The target is a methyltransferase FkbM domain-containing protein from a marine sediment metagenome.

Target sequence: MKRIFLDIGANTGQTIDFALRKEFQIDLIYGFEPSPICLSQLNKKYHKNPKVVILPFGLWTETCEIDLHNEGSQGGTILEDYKTTCNPTIRVTKCQFVCASDWFRNNIIEKCELFLKMNCEGSECDIVNNLLDSGEYDKVTCAFIDYDVRKSNSVAHKEKQLKERLKQLNINNLKVYMGSSRHLIMVSKLRVK

Starting binder sequence: MDKEELELAFEELIKMLKEMKENGTVPGYSKEDLENMLDELIEQAKGENKEAIEEARELLKQI

Modelled complex:
Amino acid sequence: MKRIFLDIGANTGQTIDFALRKEFQIDLIYGFEPSPICLSQLNKKYHKNPKVVILPFGLWTETCEIDLHNEGSQGGTILEDYKTTCNPTIRVTKCQFVCASDWFRNNIIEKCELFLKMNCEGSECDIVNNLLDSGEYDKVTCAFIDYDVRKSNSVAHKEKQLKERLKQLNINNLKVYMGSSRHLIMVSKLRVK
Amino acid sequence: MDKEELELAFEELIKMLKEMKENGTVPGYSKEDLENMLDELIEQAKGENKEAIEEARELLKQI
């Protein structure tokens, strides 16, 4: 069975490098990155690796162009209230986004083991809800959200609502992690059994 | 983390500690990173995994 890894918010590729470890036997990695600065680094790093496909867009709840605040830094976000707490010299760039459920429907069509890692600085809950609403989340073997303590109040509220929804649906394959142990949790779930 | 997940996490941390002891480095990780990982796992273990914790602590002394 094919093993596919989605790095949603690939940044500079640190998660992609982790997913490339031979013991995980990942056949294909998609790195989603809307930032032109990060895309330049990703393309340079992976252009000769046939396992890695860099996509020049992020995932969202609809296909559109969105202002990306603090583009190119750790912490880039589409949340308006998050931007009001950031540095007043915030770099804002219009970036491309694709509806997550549409992308899954069109690109994840064969039976596979599908792993997601999301670090989108506030859009993770919206993406998961979009996949749940569409039924596309049924394709997911395991998902990881990088929980950042710097997230806004609106993100914290969405996370609570998502946890309640997942409990009601008896879905237990979404792992939220933070701190230094994040990769240790991913190892336990990415290991071939 | 459930019991099985925690055991696998300790196994991976101990592997990394052994690599750092043997080779002097683990790519992408400092000794402080490994110490922080251990502290986080100890908190998750809630008094369990005592043998793994002791092994990890002993390895840290040798690095």

Every structure and outcome here is computed from a model of the complex, not measured.

What consequence does L to N at position 8 have for predicted binding? The starting binder is the template, the best design so far, on which each variant is built. Its L8 lies in the first helix and has no assignable contacts, because the model cannot place this binder reliably.

Result: Essentially none, and the template stays. Trading a hydrophobic side chain for a small polar one leaves the placement uncertain.

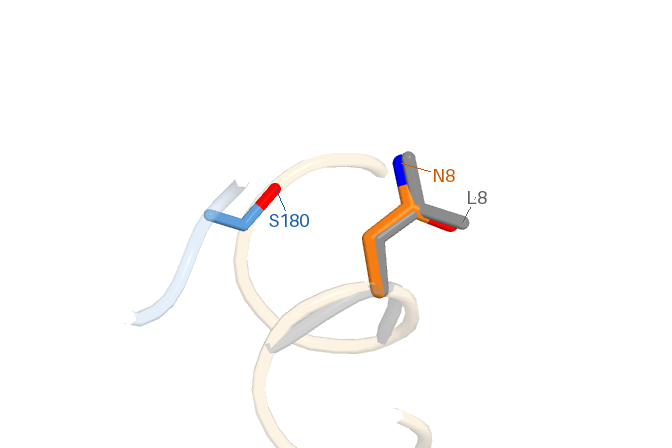
L to N at binder position 8 with target S180, the old binder laid onto the new pose; in close-ups the old side chain is gray, the new one orange and target residues blue. Each close-up shows one of several predicted models, with close polar atoms joined by dashes; some don't hold up in repeat predictions, and the text doesn't count them.

What's the binding verdict on E to I at position 5? The binder's E5, early in the first helix, likewise has no known partner.

Result: Unfavorable, with weaker predicted binding, so the change is dropped. Isoleucine removes a negative charge, but with the binder still unplaced, no contact explains the decline.

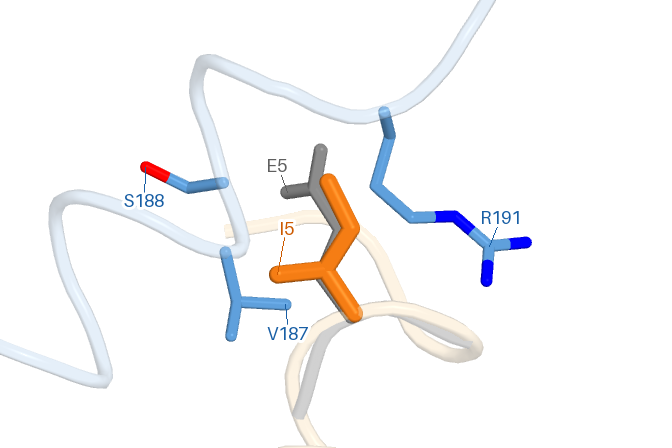
E to I at position 5 with target V187, S188 and R191, the old binder laid onto the new pose.

Is L to Q at position 41 tolerated without loss of affinity? L41 belongs to the binder's second helix, and its contacts are also unresolved.

Result: No, predicted affinity falls and leucine stays. A polar amide may serve less well than a hydrophobic side chain here, though there is no dependable pose to confirm it.

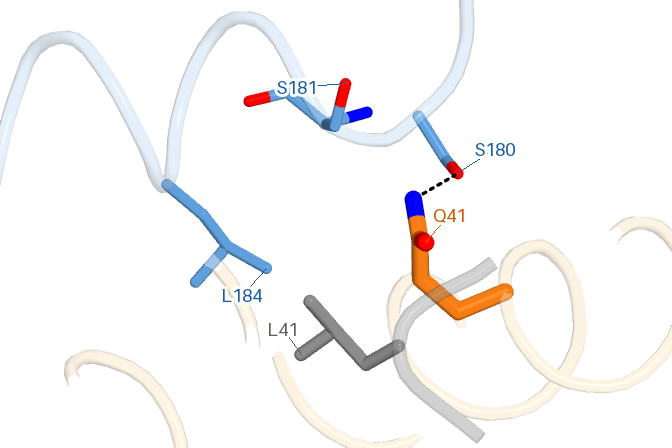
L to Q at position 41 with target S180, S181 and L184.

What does E to D at position 5 do to binding? This shortens the template's E5, which has no established contacts, by one carbon while keeping its charge.

Result: Predicted binding becomes stronger, and this variant becomes the template. The binder now takes a definite position, with D5 resting against target K175 and I185 and forming salt bridges to K175 and K189. Since glutamate has the same charge, the shorter reach probably matters, holding the carboxylate where the lysines can meet it.

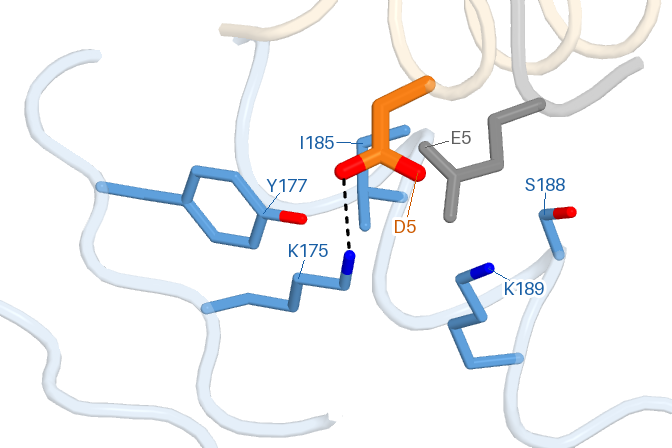
E to D at position 5 with target K175, Y177, I185, S188 and K189.

What's the verdict on D to Q at position 5 together with L to Y at position 8? In the template, D5 pairs with target K175 and K189, while L8 only grazes S188 and K189.

Result: Unfavorable, with weaker binding predicted, and neither change is kept. The binder's placement becomes uncertain again. Neutral glutamine cannot form salt bridges, and tyrosine adds bulk close to the target, but their effects cannot be separated.

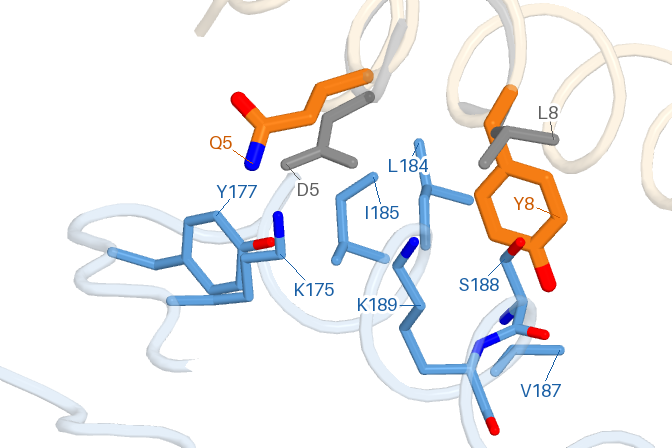
D to Q at position 5 and L to Y at position 8 with target K175, I185, S188 and K189, the variant laid onto the earlier pose.

Is N to D at position 36 tolerated? N36, in the binder's second helix, brushes target S180.

Result: Yes, predicted affinity is about unchanged, and the template keeps asparagine. D36 makes the same faint contact. The two side chains are close in size, and the added charge apparently finds no partner.

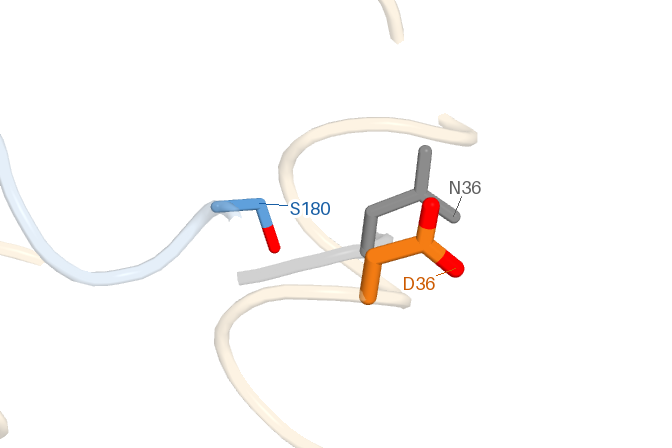
N to D at position 36 with target S180.

What follows from L to Y at position 13 combined with K to E at position 15? Both are in the binder's first helix, where L13 lies against target L184 and K15 sits near the like-charged R191.

Result: Predicted binding becomes weaker, and the pair is discarded. The variant has no reliable pose. Tyrosine might crowd L184, or the charge reversal might be responsible; this variant alone cannot say.

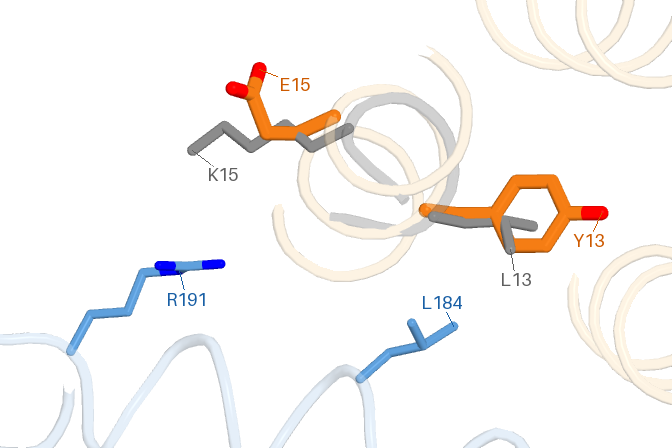
L to Y at position 13 and K to E at position 15 with target L184 and R191.

What's the verdict on K to E at position 15 by itself? The template's K15 is close to target R191, an arrangement that is ordinarily repulsive.

Result: Unfavorable, as predicted binding weakens, so lysine stays. The model again cannot place the binder. Glutamate might be expected to attract R191, so the contacts do not explain this. The charge reversal is enough to cause a loss, which leaves the effect of tyrosine at position 13 unknown.

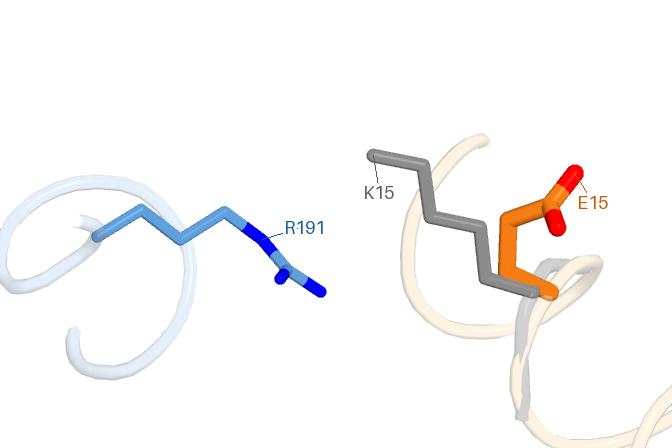
K to E at position 15 with target R191.

Is E to M at position 12 tolerated without loss of affinity? E12, in the binder's first helix, leans on target L184 and V187 and forms a salt bridge with R191.

Result: Yes, and predicted affinity even improves greatly, making this the new template. The binder shifts, and M12 nestles against target F18, R21, F24, L184 and V187. A flexible, nonpolar side chain probably suits this largely hydrophobic patch much better than a carboxylate, which is costly to bury.

The shift also rearranges other contacts. Binder D5 gives up its salt bridges to K175 and K189 and hydrogen-bonds to S188, while L8 settles against R191. Binder K15 leaves R191 and forms a salt bridge with target E23.

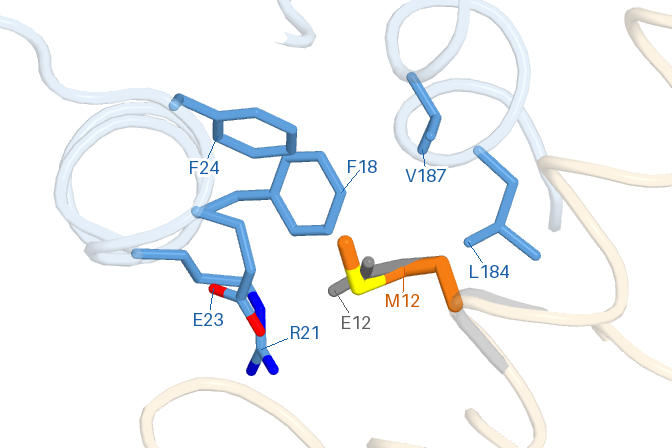
E to M at position 12 with target F18, R21, E23, F24, L184 and V187, the old binder laid onto the new pose.

What consequence does N to F at position 36 have? In the current template, N36 still makes only glancing contact with target S180.

Result: Predicted binding becomes much weaker, and the change is set aside. No reliable pose remains. Since similarly sized aspartate was tolerated on an earlier template, the ring's bulk or hydrophobicity may be the difficulty beside this polar target loop.

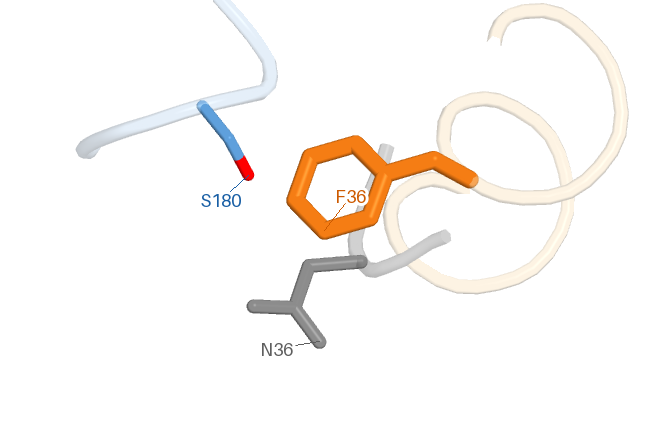
N to F at position 36 with target S180.

What's the verdict on M to I at position 1? M1, at the binder's flexible N-terminus, rests on target I185.

Result: Indifferent, with no real change in predicted binding, so methionine stays. I1 rests on the same residue, suggesting that either hydrophobic side chain can supply this contact.

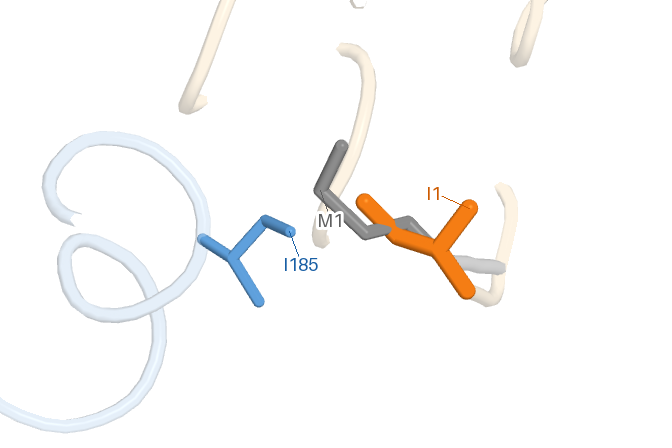
M to I at position 1 with target I185.

Is K to L at position 15 tolerated? The binder's K15 now lies along target E23 and forms a salt bridge with it.

Result: No, predicted affinity drops sharply, and lysine is retained. L15 hardly reaches R21 and E23, and binder M16 loses its contact with F18. New contacts from binder E11 to R191, M12 to E23 and M37 to S181 do not compensate. Losing the salt bridge is a likely cause in this pose, although it cannot explain why glutamate fared poorly in the earlier one.

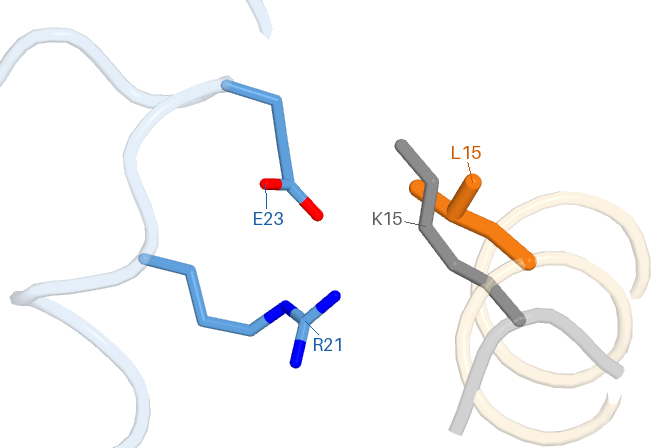
K to L at position 15 with target R21 and E23.

How does M to Y at position 37 affect binding? M37, in the binder's second helix, sits against target L184.

Result: Predicted binding becomes far weaker, and the template is unchanged. Y37 touches S180 and S181 as well as L184, while binder M1 loses contact with I185. The rigid ring may nudge the binder out of a better fit, so touching more of the target need not help.

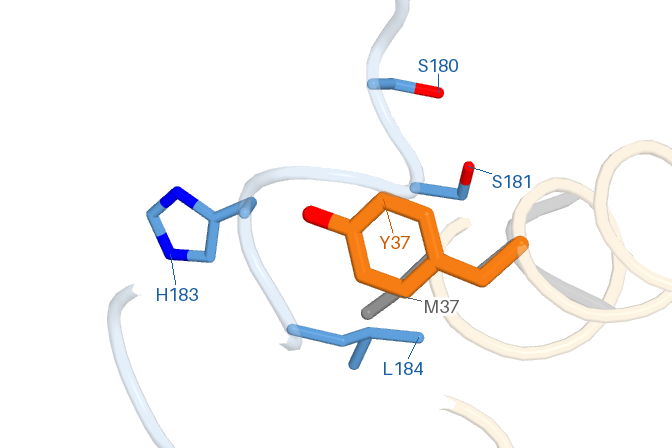
M to Y at position 37 with target S180, S181, H183 and L184, the old binder laid onto the new pose.

What's the verdict on G to N at position 28 with E to S at position 40? G28, in the loop after the binder's first helix, hydrogen-bonds through its backbone to target Q14. E40, in the second helix, lies against G179 and S180 and hydrogen-bonds to the backbone and side chains of S180 and S181.

Result: Strongly unfavorable, with much weaker predicted binding, and both changes are dropped. N28 keeps the backbone bond, rests against Q14 and adds a hydrogen bond to D17. S40 retains only a bond to S181, and binder K15 comes near the like-charged R21. The loop may need glycine's flexibility, or serine may be too small for its site, but neither change is isolated.

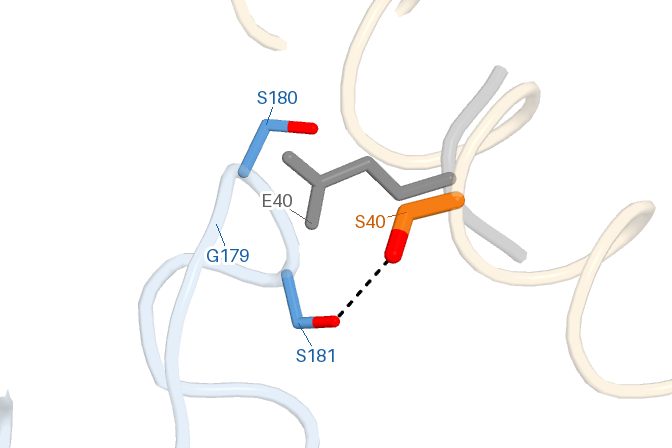
E to S at position 40 with target G179, S180 and S181.

Is E to H at position 40 tolerated? This replaces the binder carboxylate that hydrogen-bonds to target S180 and S181.

Result: Yes, predicted affinity is about the same, and the template keeps glutamate. H40 lies against S181 without those hydrogen bonds. They therefore appear dispensable, at least when a ring supplies contact instead, and their loss alone is a doubtful explanation for the previous variant's decline.

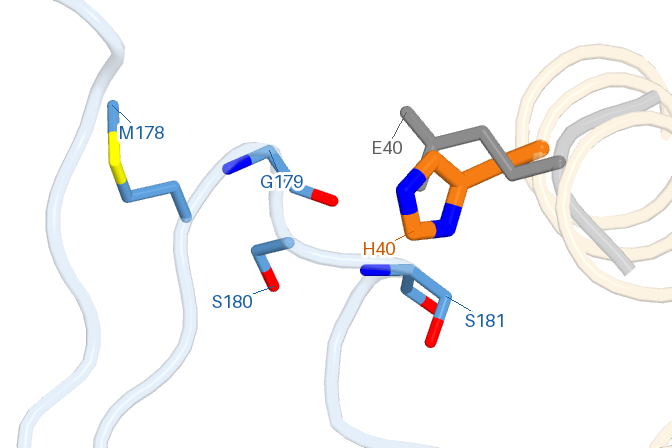
E to H at position 40 with target M178, G179, S180 and S181.

What consequence does Y to F at position 29 have when paired with E to D at position 40? The binder's loop residue Y29 rests on target Q14 and F18 and hydrogen-bonds to H183, while E40 bonds to S180 and S181.

Result: Predicted binding becomes stronger, and both changes enter the template. F29 keeps the contacts with Q14 and F18 and lies against H183 instead of bonding to it. D40 touches S181 and keeps hydrogen bonds to its side chain and to the backbone of both serines. Binder D33 gains a hydrogen bond to Q14. Removing the hydroxyl and shortening the acid may allow a closer fit, but neither change can be credited alone.

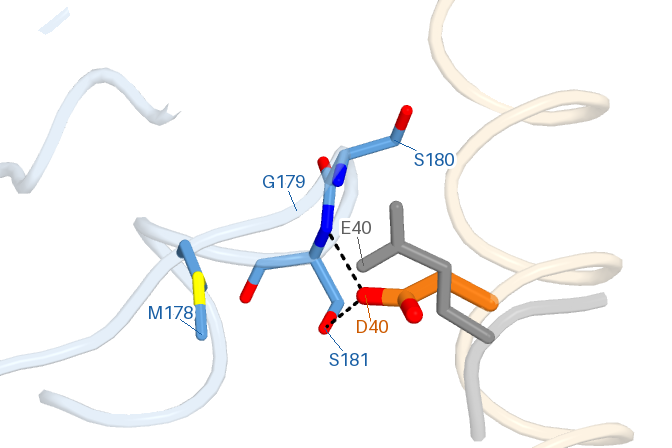
E to D at position 40 with target M178, G179, S180 and S181.

What's the verdict on E to R at position 19? E19, late in the binder's first helix, forms a salt bridge with target R21 but also sits near the like-charged E23.

Result: Strongly unfavorable, with far weaker predicted binding, so glutamate stays. The binder can no longer be placed reliably. Arginine could in principle pair with E23, but it replaces attraction to R21 with repulsion, which probably matters more.

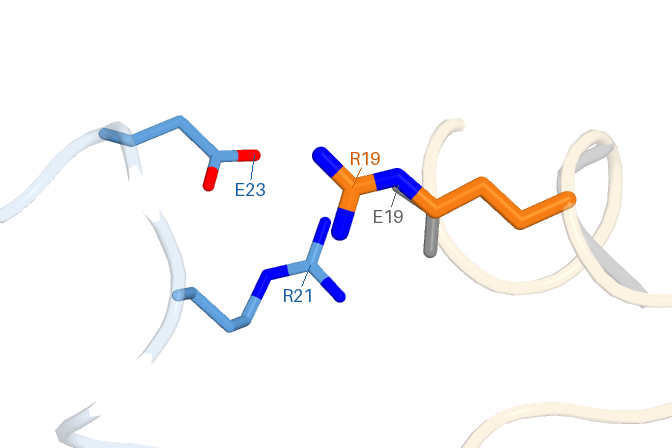
E to R at position 19 with target R21 and E23, the variant laid onto the earlier pose.

The best design overall carries E to D at position 5, E to M at position 12, Y to F at position 29 and E to D at position 40. It has a confidently modelled interface and is predicted to bind far better than the starting binder.

Final binder sequence: MDKEDLELAFEMLIKMLKEMKENGTVPGFSKEDLENMLDDLIEQAKGENKEAIEEARELLKQI

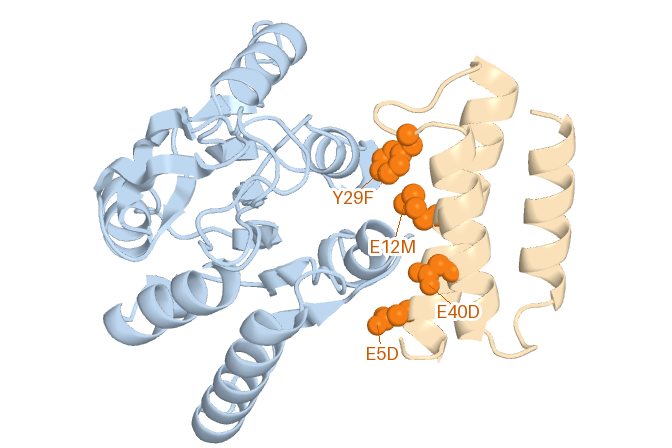
The whole final complex, with the target pale blue, the binder pale orange and the side chains that differ from the start as orange spheres.

What does this target want from a binder? The predictions favor, above all, a flexible hydrophobic side chain at binder position 12, where methionine meets target F18, F24, L184 and V187. Around it, binder M16 and F29 cover F18, while A9, M37 and L41 cover L184.

At the edges, the predictions favor matched charges, with binder K15 facing target E23, E19 facing R21 and, untested by any change, E4 facing R191. Short aspartates at positions 5 and 40 hydrogen-bond to target S188 and the S180–S181 loop, although the benefit of D5 arose in an earlier pose and that of D40 is seen only together with F29. The backbone of binder G28 bonds to target Q14 and D17, and D33 also bonds to Q14.

The predictions argue against glutamate at position 12, glutamate or leucine at 15, arginine at 19, and aromatic bulk at 36 or 37. Isoleucine at 5 and glutamine at 41 also fare poorly, though only in a binder whose placement is uncertain.